Edits to a minibinder against a Sarcina DUF3783 domain-containing protein

The site on this DUF3783 domain-containing protein from Sarcina posed a problem of mixed chemistry. Its helices presented aromatic and aliphatic side chains alongside lysines, an aspartate and small polar residues, so a binder had to cover nonpolar surface while accommodating the charged groups around it. All structures and outcomes were computed rather than measured, with each effect obtained by comparing predicted interfaces.

Target sequence: MSFVKLDNKNIDNNERSCVIVYNFNDKDRKIIKNYGNIFGVRDQINISWKNGETVISDLIDNKLDENCEVSNKKRAIIFNNVPNVKVNLFIDSLKKSRMNDVLFAIVTETSKNWTVNVLIENLVLERISMKKGKELKH

Starting design, a 66-residue minibinder: SMTYKEIADKVLDENPDGTPDDLFDLFKEAAAENGQDGFESEQEAMLVFAHAMIEVIMEREAEAQQ

The two are predicted to dock like this:
Amino acid sequence: MSFVKLDNKNIDNNERSCVIVYNFNDKDRKIIKNYGNIFGVRDQINISWKNGETVISDLIDNKLDENCEVSNKKRAIIFNNVPNVKVNLFIDSLKKSRMNDVLFAIVTETSKNWTVNVLIENLVLERISMKKGKELKH
Amino acid sequence: SMTYKEIADKVLDENPDGTPDDLFDLFKEAAAENGQDGFESEQEAMLVFAHAMIEVIMEREAEAQQ
Repeated sequence: MSFVKLDNKNIDNNERSCVIVYNFNDKDRKIIKNYGNIFGVRDQINISWKNGETVISDLIDNKLDENCEVSNKKRAIIFNNVPNVKVNLFIDSLKKSRMNDVLFAIVTETSKNWTVNVLIENLVLERISMKKGKELKH
Repeated sequence: SMTYKEIADKVLDENPDGTPDDLFDLFKEAAAENGQDGFESEQEAMLVFAHAMIEVIMEREAEAQQ
């Protein structure tokens, strides 16, 4: 009946279930943490643009690069091994909390080998492509 | 009748050590007692609960900083 019961059906994957929180201020970061606690997705990794050269698979292993010198104001929530029902709850909740202009992604076998910077840039390009109403191109 | 925020606030006051699942179940029970249980799905109910709880948490934090 609850969200937690659906999460239990995914325990056999043995992959880290986590949410990567990119480039949020402390106030919004706390709100995202509270939503995670409510939805049963408590494992959150907080990073900023300074971590932009971290490879996603390393990030999931808590191996952060901290030497990116190119700042930006883009904000993203990136889901790794999170059930789609919880992903949708997060997205819907953040939109209702007036957190606009947030990029959303799910880690894939392809993107886990990218840096955070590359992942963010691909999300920007996808957003532009969707505004033109066509299939995604790389 | 009570708003969803007021229901969540009361549920949290009465159950400060409750797990998220416990609080959600109690929230649904309290909403039903107020005639406000017309949710189309468990996911809709969870979304309503989550938004109500965040409003409560944010309000309490704002008051604590005064």

In the starting model, the binder's third helix supplied most of the interface. Its M46, A50, I54 and M58 lay against a stretch of the target that included L89, F39, I38, Y35 and I31, while L47 and H51 faced the target's D92, S93 and K96. From the second helix, D21 reached the target's N-terminus. Each variant carried a single edit and was compared with the best design so far.

(1) Q43H greatly improved predicted binding. The original glutamine, in the binder's third helix, had rested against the target's V85. Histidine instead packed against the target's N88 and L89 and formed a hydrogen bond with D92. Elsewhere, the binder's L47 gained contact with the target's L89, and its H51 lost contact with K96. An imidazole ring offers both a flat face for packing and a nitrogen that can donate a hydrogen bond, which probably suited a spot where a leucine lay beside a carboxylate. The edit was carried forward.

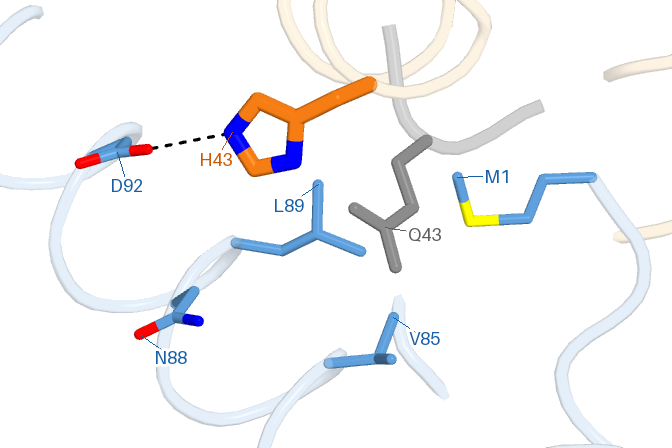
Q43H beside the target's V85, N88, L89 and D92, with the old side chain in gray, the new one in orange and target residues in blue. Only one of the repeated predictions is pictured each time, with dashes for its possible hydrogen bonds; the text goes by what most predictions agree on, which may be fewer bonds.

(2) With M46I, predicted affinity was higher. Methionine, one turn further along the same helix, had contacted the target's F3, F39 and L89, and isoleucine retained F3 and L89 in this comparison. The binder's second helix also engaged the target's N-terminus more closely: D21 packed against and hydrogen-bonded to S2, and F24 met F3. The binder's F49 lost its contact with the target's I38. A shorter, less flexible hydrophobic side chain may have let the neighboring residues settle around the N-terminus. This edit was kept together with Q43H.

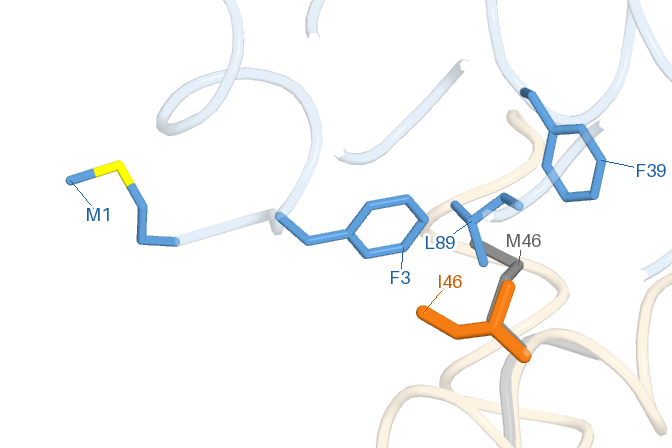
M46I with the target's M1, F3, F39 and L89.

(3) L47V improved predicted binding. Leucine had extended from the third helix across the target's L89, D92, S93 and K96, whereas valine touched only D92. At the same time, the binder's H51, a turn away, came to rest against the target's K96 and S97. The smaller side chain may have made room for that histidine on a largely polar stretch of the target, so that giving up contacts at one position benefited another. The best design so far now carried Q43H/M46I/L47V.

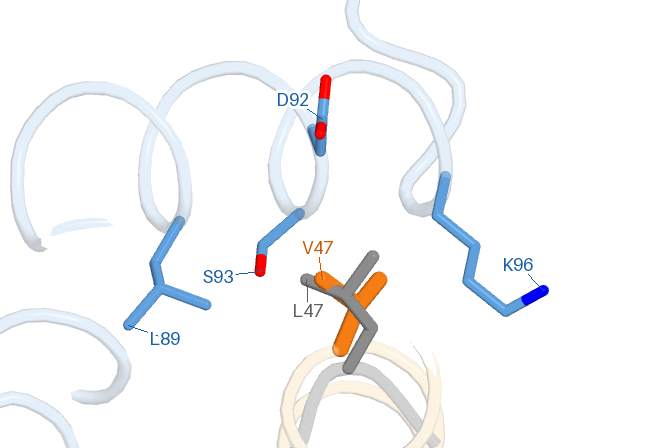
L47V with the target's L89, D92, S93 and K96.

(4) E42A left predicted binding unchanged. The binder's glutamate, in the third helix at the edge of the interface, had only grazed the target's M1, and alanine did the same. Removing the charge and most of the side chain had no evident cost, suggesting that the glutamate contributed little. The edit was not retained.

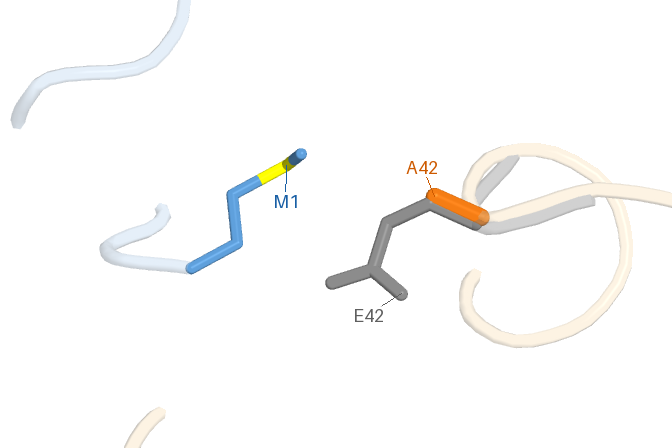
E42A near the target's M1.

(5) Predicted affinity was about the same with E42D. Aspartate preserved the negative charge on a shorter side chain and made no persistent contact with the target. The glutamate's faint contact with the target's M1 thus appeared dispensable, and the best design so far stayed as it was.

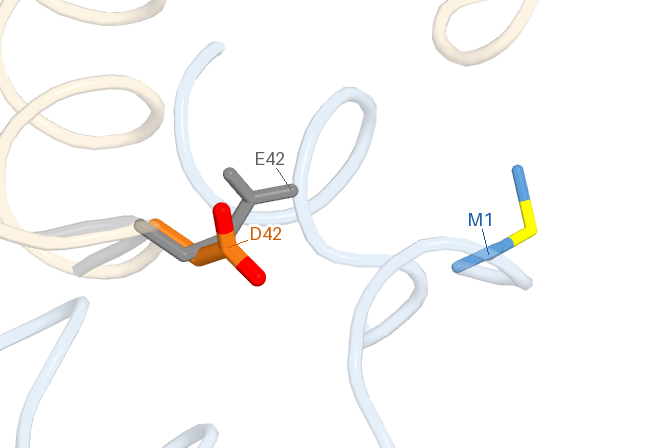
The E42D edit and M1 of the target.

(6) For V48Y, predicted binding was unchanged. Valine, in the binder's third helix, had just brushed the target's K96, while the larger tyrosine packed against it. Aromatic rings can lie favorably along a lysine side chain, but a contact with such a flexible surface residue may have been worth little here. Valine was kept.

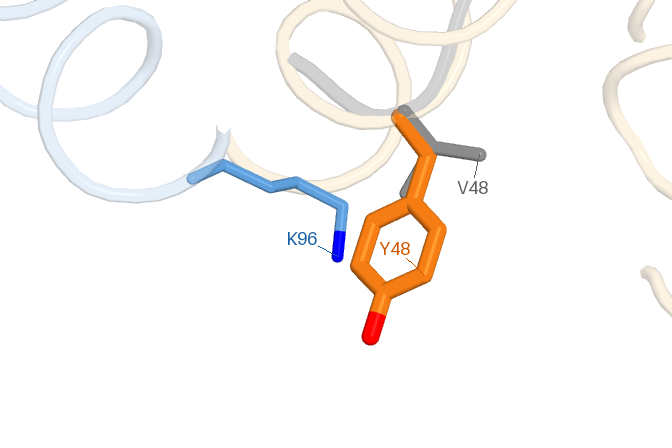
V48Y beside the target's K96.

(7) H43I reduced predicted binding. Isoleucine maintained the contact with the target's L89 but lost both the packing against N88 and the hydrogen bond to D92. A purely aliphatic side chain has no donor to offer a carboxylate, and the result suggested that covering the leucine was only part of what histidine did. The binder kept H43.

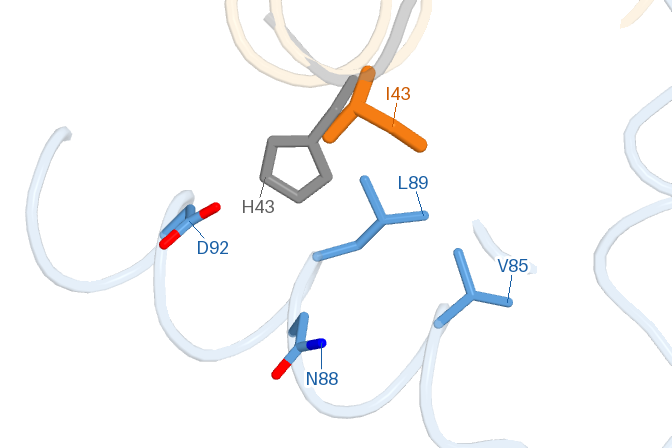
H43I with the target's V85, N88, L89 and D92.

(8) Predicted affinity was lower with F49I. Phenylalanine, in the binder's third helix, had packed against the target's F3, whereas isoleucine found no steady partner. Further along the helix, the binder's A50 lost contact with the target's I38, and I54 lost contact with I31. The ring probably provided reach and aromatic packing that a shorter, branched side chain could not, and it may also have helped to seat the helix. The edit was discarded.

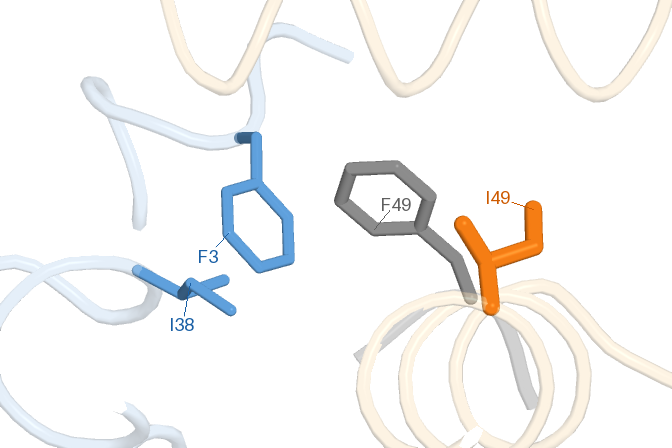
F49I with the target's F3 and I38.

(9) D21E had no appreciable effect on predicted binding. Aspartate, in the binder's second helix, had packed against the target's S2 and V4, with hydrogen bonds to S2 and to the backbone of V4. The longer glutamate retained only the packing on S2. Those hydrogen bonds evidently added little on balance, perhaps because water could replace them at an exposed chain end. Aspartate remained in place.

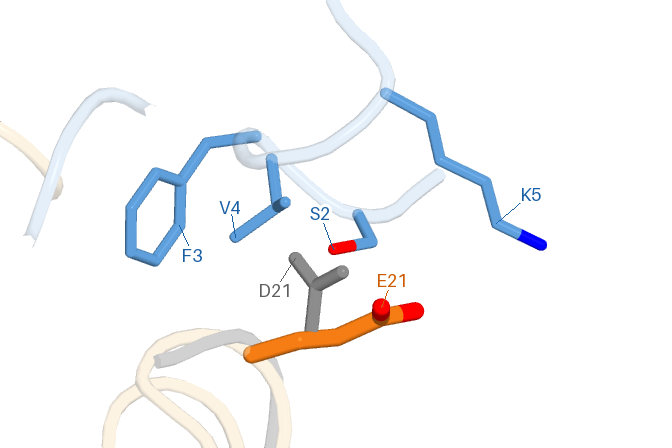
D21E alongside the target's S2, F3, V4 and K5.

(10) With H43N, predicted binding was reduced. Like isoleucine, asparagine touched the target's L89 but lost the N88 contact and the hydrogen bond to D92. The binder's F49 also parted from the target's F3. Asparagine can donate hydrogen bonds, as can the original glutamine, so polarity alone did not appear sufficient. The size and shape of the histidine ring probably allowed it to pack and reach the carboxylate at once, and it was retained.

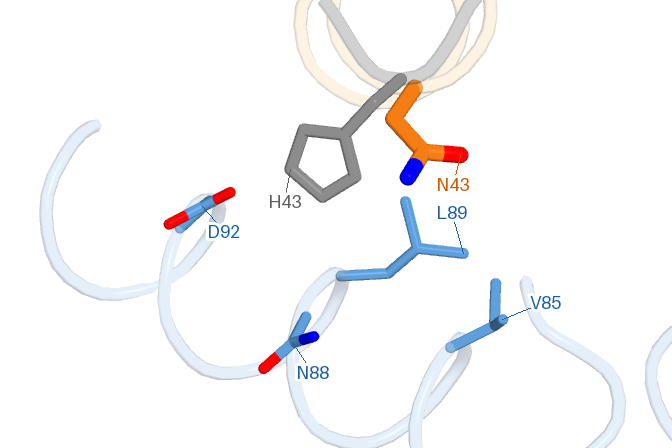
H43N with the target's V85, N88, L89 and D92.

(11) V48I left predicted affinity essentially unchanged. Isoleucine, like the valine it replaced, made only glancing contact with the target's K96. Together with the tyrosine variant, this suggested that the position had room for additional nonpolar bulk but gained nothing from it. The edit was not carried forward.

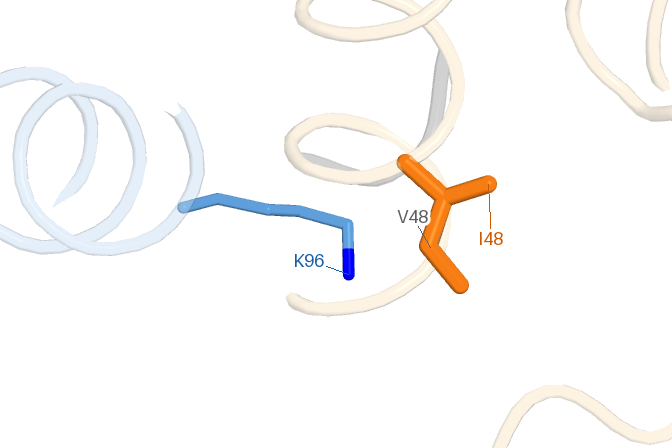
V48I near the target's K96.

(12) I54A lowered predicted affinity. Isoleucine had projected from the binder's third helix onto the target's I31, N34, Y35 and I38, which lay on successive turns of one helix. Alanine reached only Y35. The binder's I57 picked up a contact with the target's N34, but this did not make up the loss. A methyl group was probably too small to cover this mostly hydrophobic patch, and isoleucine was kept.

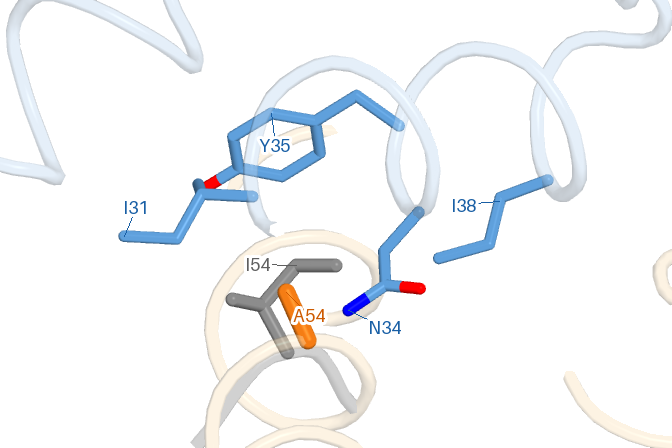
I54A with the target's I31, N34, Y35 and I38.

(13) Predicted binding was unchanged by D21S. Serine gave up the aspartate's packing and hydrogen bonds with the target's S2 and V4 and lay against F3 instead. Because serine is small and neutral, the result indicated that neither the negative charge nor those particular contacts were required. The best design so far was not altered.

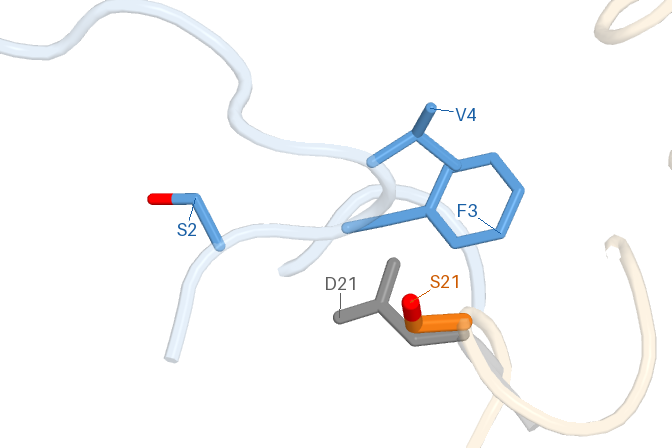
D21S alongside the target's S2, F3 and V4.

(14) H51Q reduced predicted binding. Histidine, in the binder's third helix, had packed against the target's K96 and S97, whereas glutamine only skimmed Y35 and K96. Glutamine has comparable reach and is also polar, but its flexible chain may have filled this space less well than a compact ring. The edit was rejected.

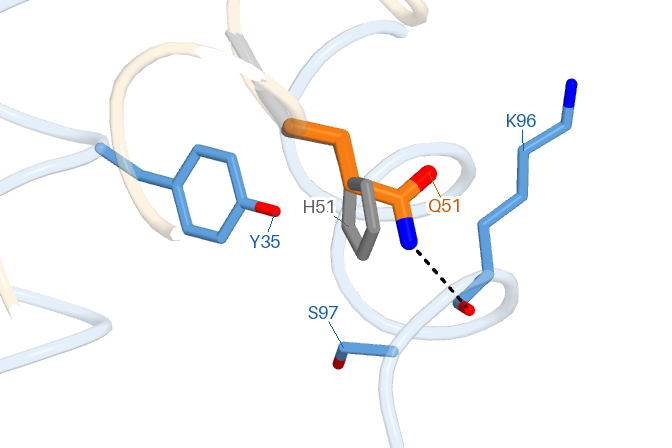
H51Q with the target's Y35, K96 and S97.

(15) Predicted affinity was much lower with H51F. The variant could not be placed on the target with confidence, so there were no reliable new contacts to compare with the histidine's packing on the target's K96 and S97. Phenylalanine is somewhat larger and lacks the ring nitrogens, and either difference might have been unfavorable beside these polar residues. A ring alone did not seem to be enough, and histidine stayed.

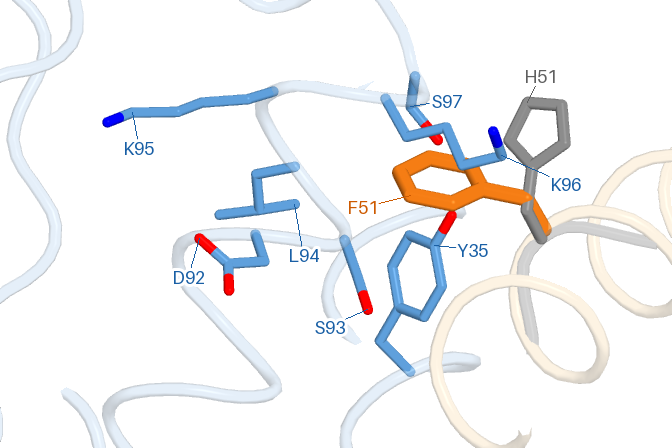
H51F laid onto the earlier design's pose, with the target's Y35 and residues D92 through S97.

(16) H51K sharply reduced predicted binding. The arrangement of the complex was again uncertain, so contacts could not explain the loss. Lysine would have put a long, positively charged side chain next to the target's K96, making repulsion one plausible cause. Taken together, the glutamine, phenylalanine and lysine variants suggested a need for histidine's combination of compact shape, polarity and little net charge. The binder retained H51.

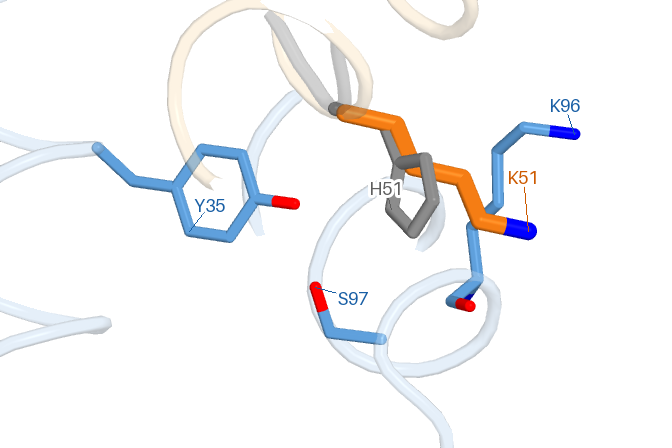
H51K laid onto the earlier design's pose, with the target's Y35, K96 and S97.

(17) With E42R, predicted affinity stayed about the same. Arginine formed a hydrogen bond to the backbone of the target's M1, a residue that glutamate had scarcely reached. Neither this bond nor the reversal of charge made a clear difference, consistent with a peripheral position that also accepted alanine and aspartate. The edit was not adopted.

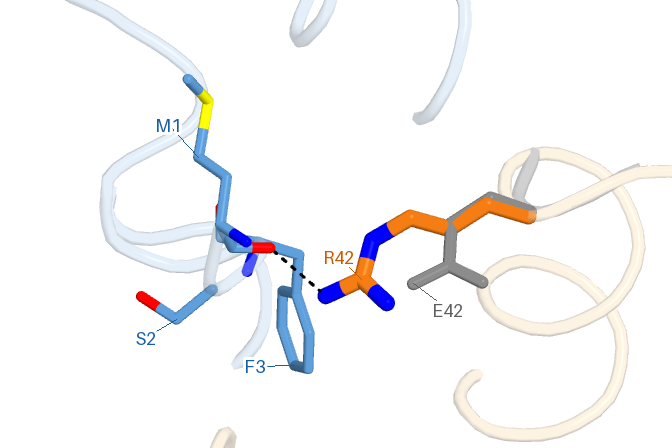
E42R near the target's M1, S2 and F3.

(18) D21K greatly lowered predicted affinity. The aspartate's contacts with the target's S2 and V4 gave way to a hydrogen bond between the backbones of the binder's K21 and the target's F3. Losses extended across the interface: the binder's I46, H51 and M58 lost contact with the target's F3, S97 and I31, respectively. Since glutamate and serine had shed the original hydrogen bonds without penalty, their absence was an unlikely explanation. More probably, a long, positive side chain was poorly accommodated near the target's N-terminus and K5, and disturbed the seating of the binder. The edit was discarded.

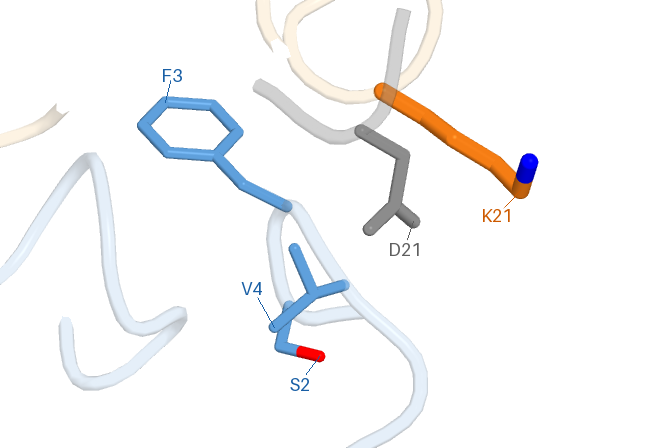
D21K alongside the target's S2, F3 and V4.

(19) For D21N, predicted binding was unchanged. Asparagine, a neutral counterpart of aspartate, exchanged the contacts with the target's S2 and V4 for packing against F3 and a hydrogen bond to its backbone. The N-terminal segment thus appeared to accept several arrangements with acidic or small neutral polar partners. The edit was not retained.

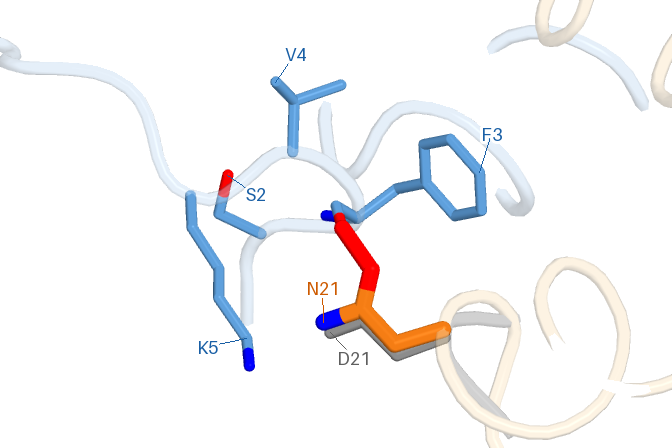
D21N alongside the target's S2, F3, V4 and K5.

The best design overall was Q43H/M46I/L47V. Its predicted binding was greatly improved over the starting design, and its interface was modelled with confidence.

Final design: SMTYKEIADKVLDENPDGTPDDLFDLFKEAAAENGQDGFESEHEAIVVFAHAMIEVIMEREAEAQQ

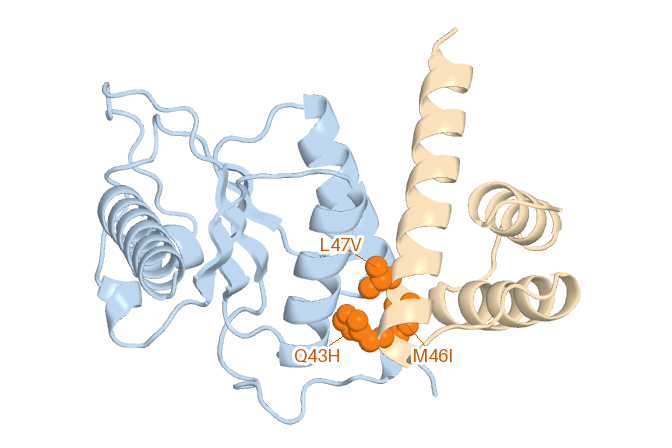
The whole final complex, with the target in pale blue, the binder in pale orange and the side chains that differ from the start as orange spheres.

For this target, the predictions favored a helix with a hydrophobic face and two well-placed histidines. At binder position 43, histidine covered the target's N88 and L89 while hydrogen-bonding to D92, and it outperformed glutamine, asparagine and isoleucine. At position 51, histidine fitted against the target's K96 and S97, where glutamine was poorer and phenylalanine and lysine were much poorer. Between them, position 47 favored valine over the longer leucine.

On the nonpolar surface, the predictions favored isoleucine over methionine at position 46, which lay against the target's F3, F39 and L89 in the final model. They also favored phenylalanine at 49 against the target's F3 and isoleucine at 54 across I31, N34, Y35 and I38, with smaller side chains to be avoided at both positions. The binder's P20, F24, A50 and M58 contributed contacts too, but were not varied. At the edges, positions 42 and 48 tolerated every edit tried, and new contacts there brought no predicted gain. Position 21 accepted acidic or small neutral polar side chains, but the predictions strongly disfavored lysine beside the target's N-terminus.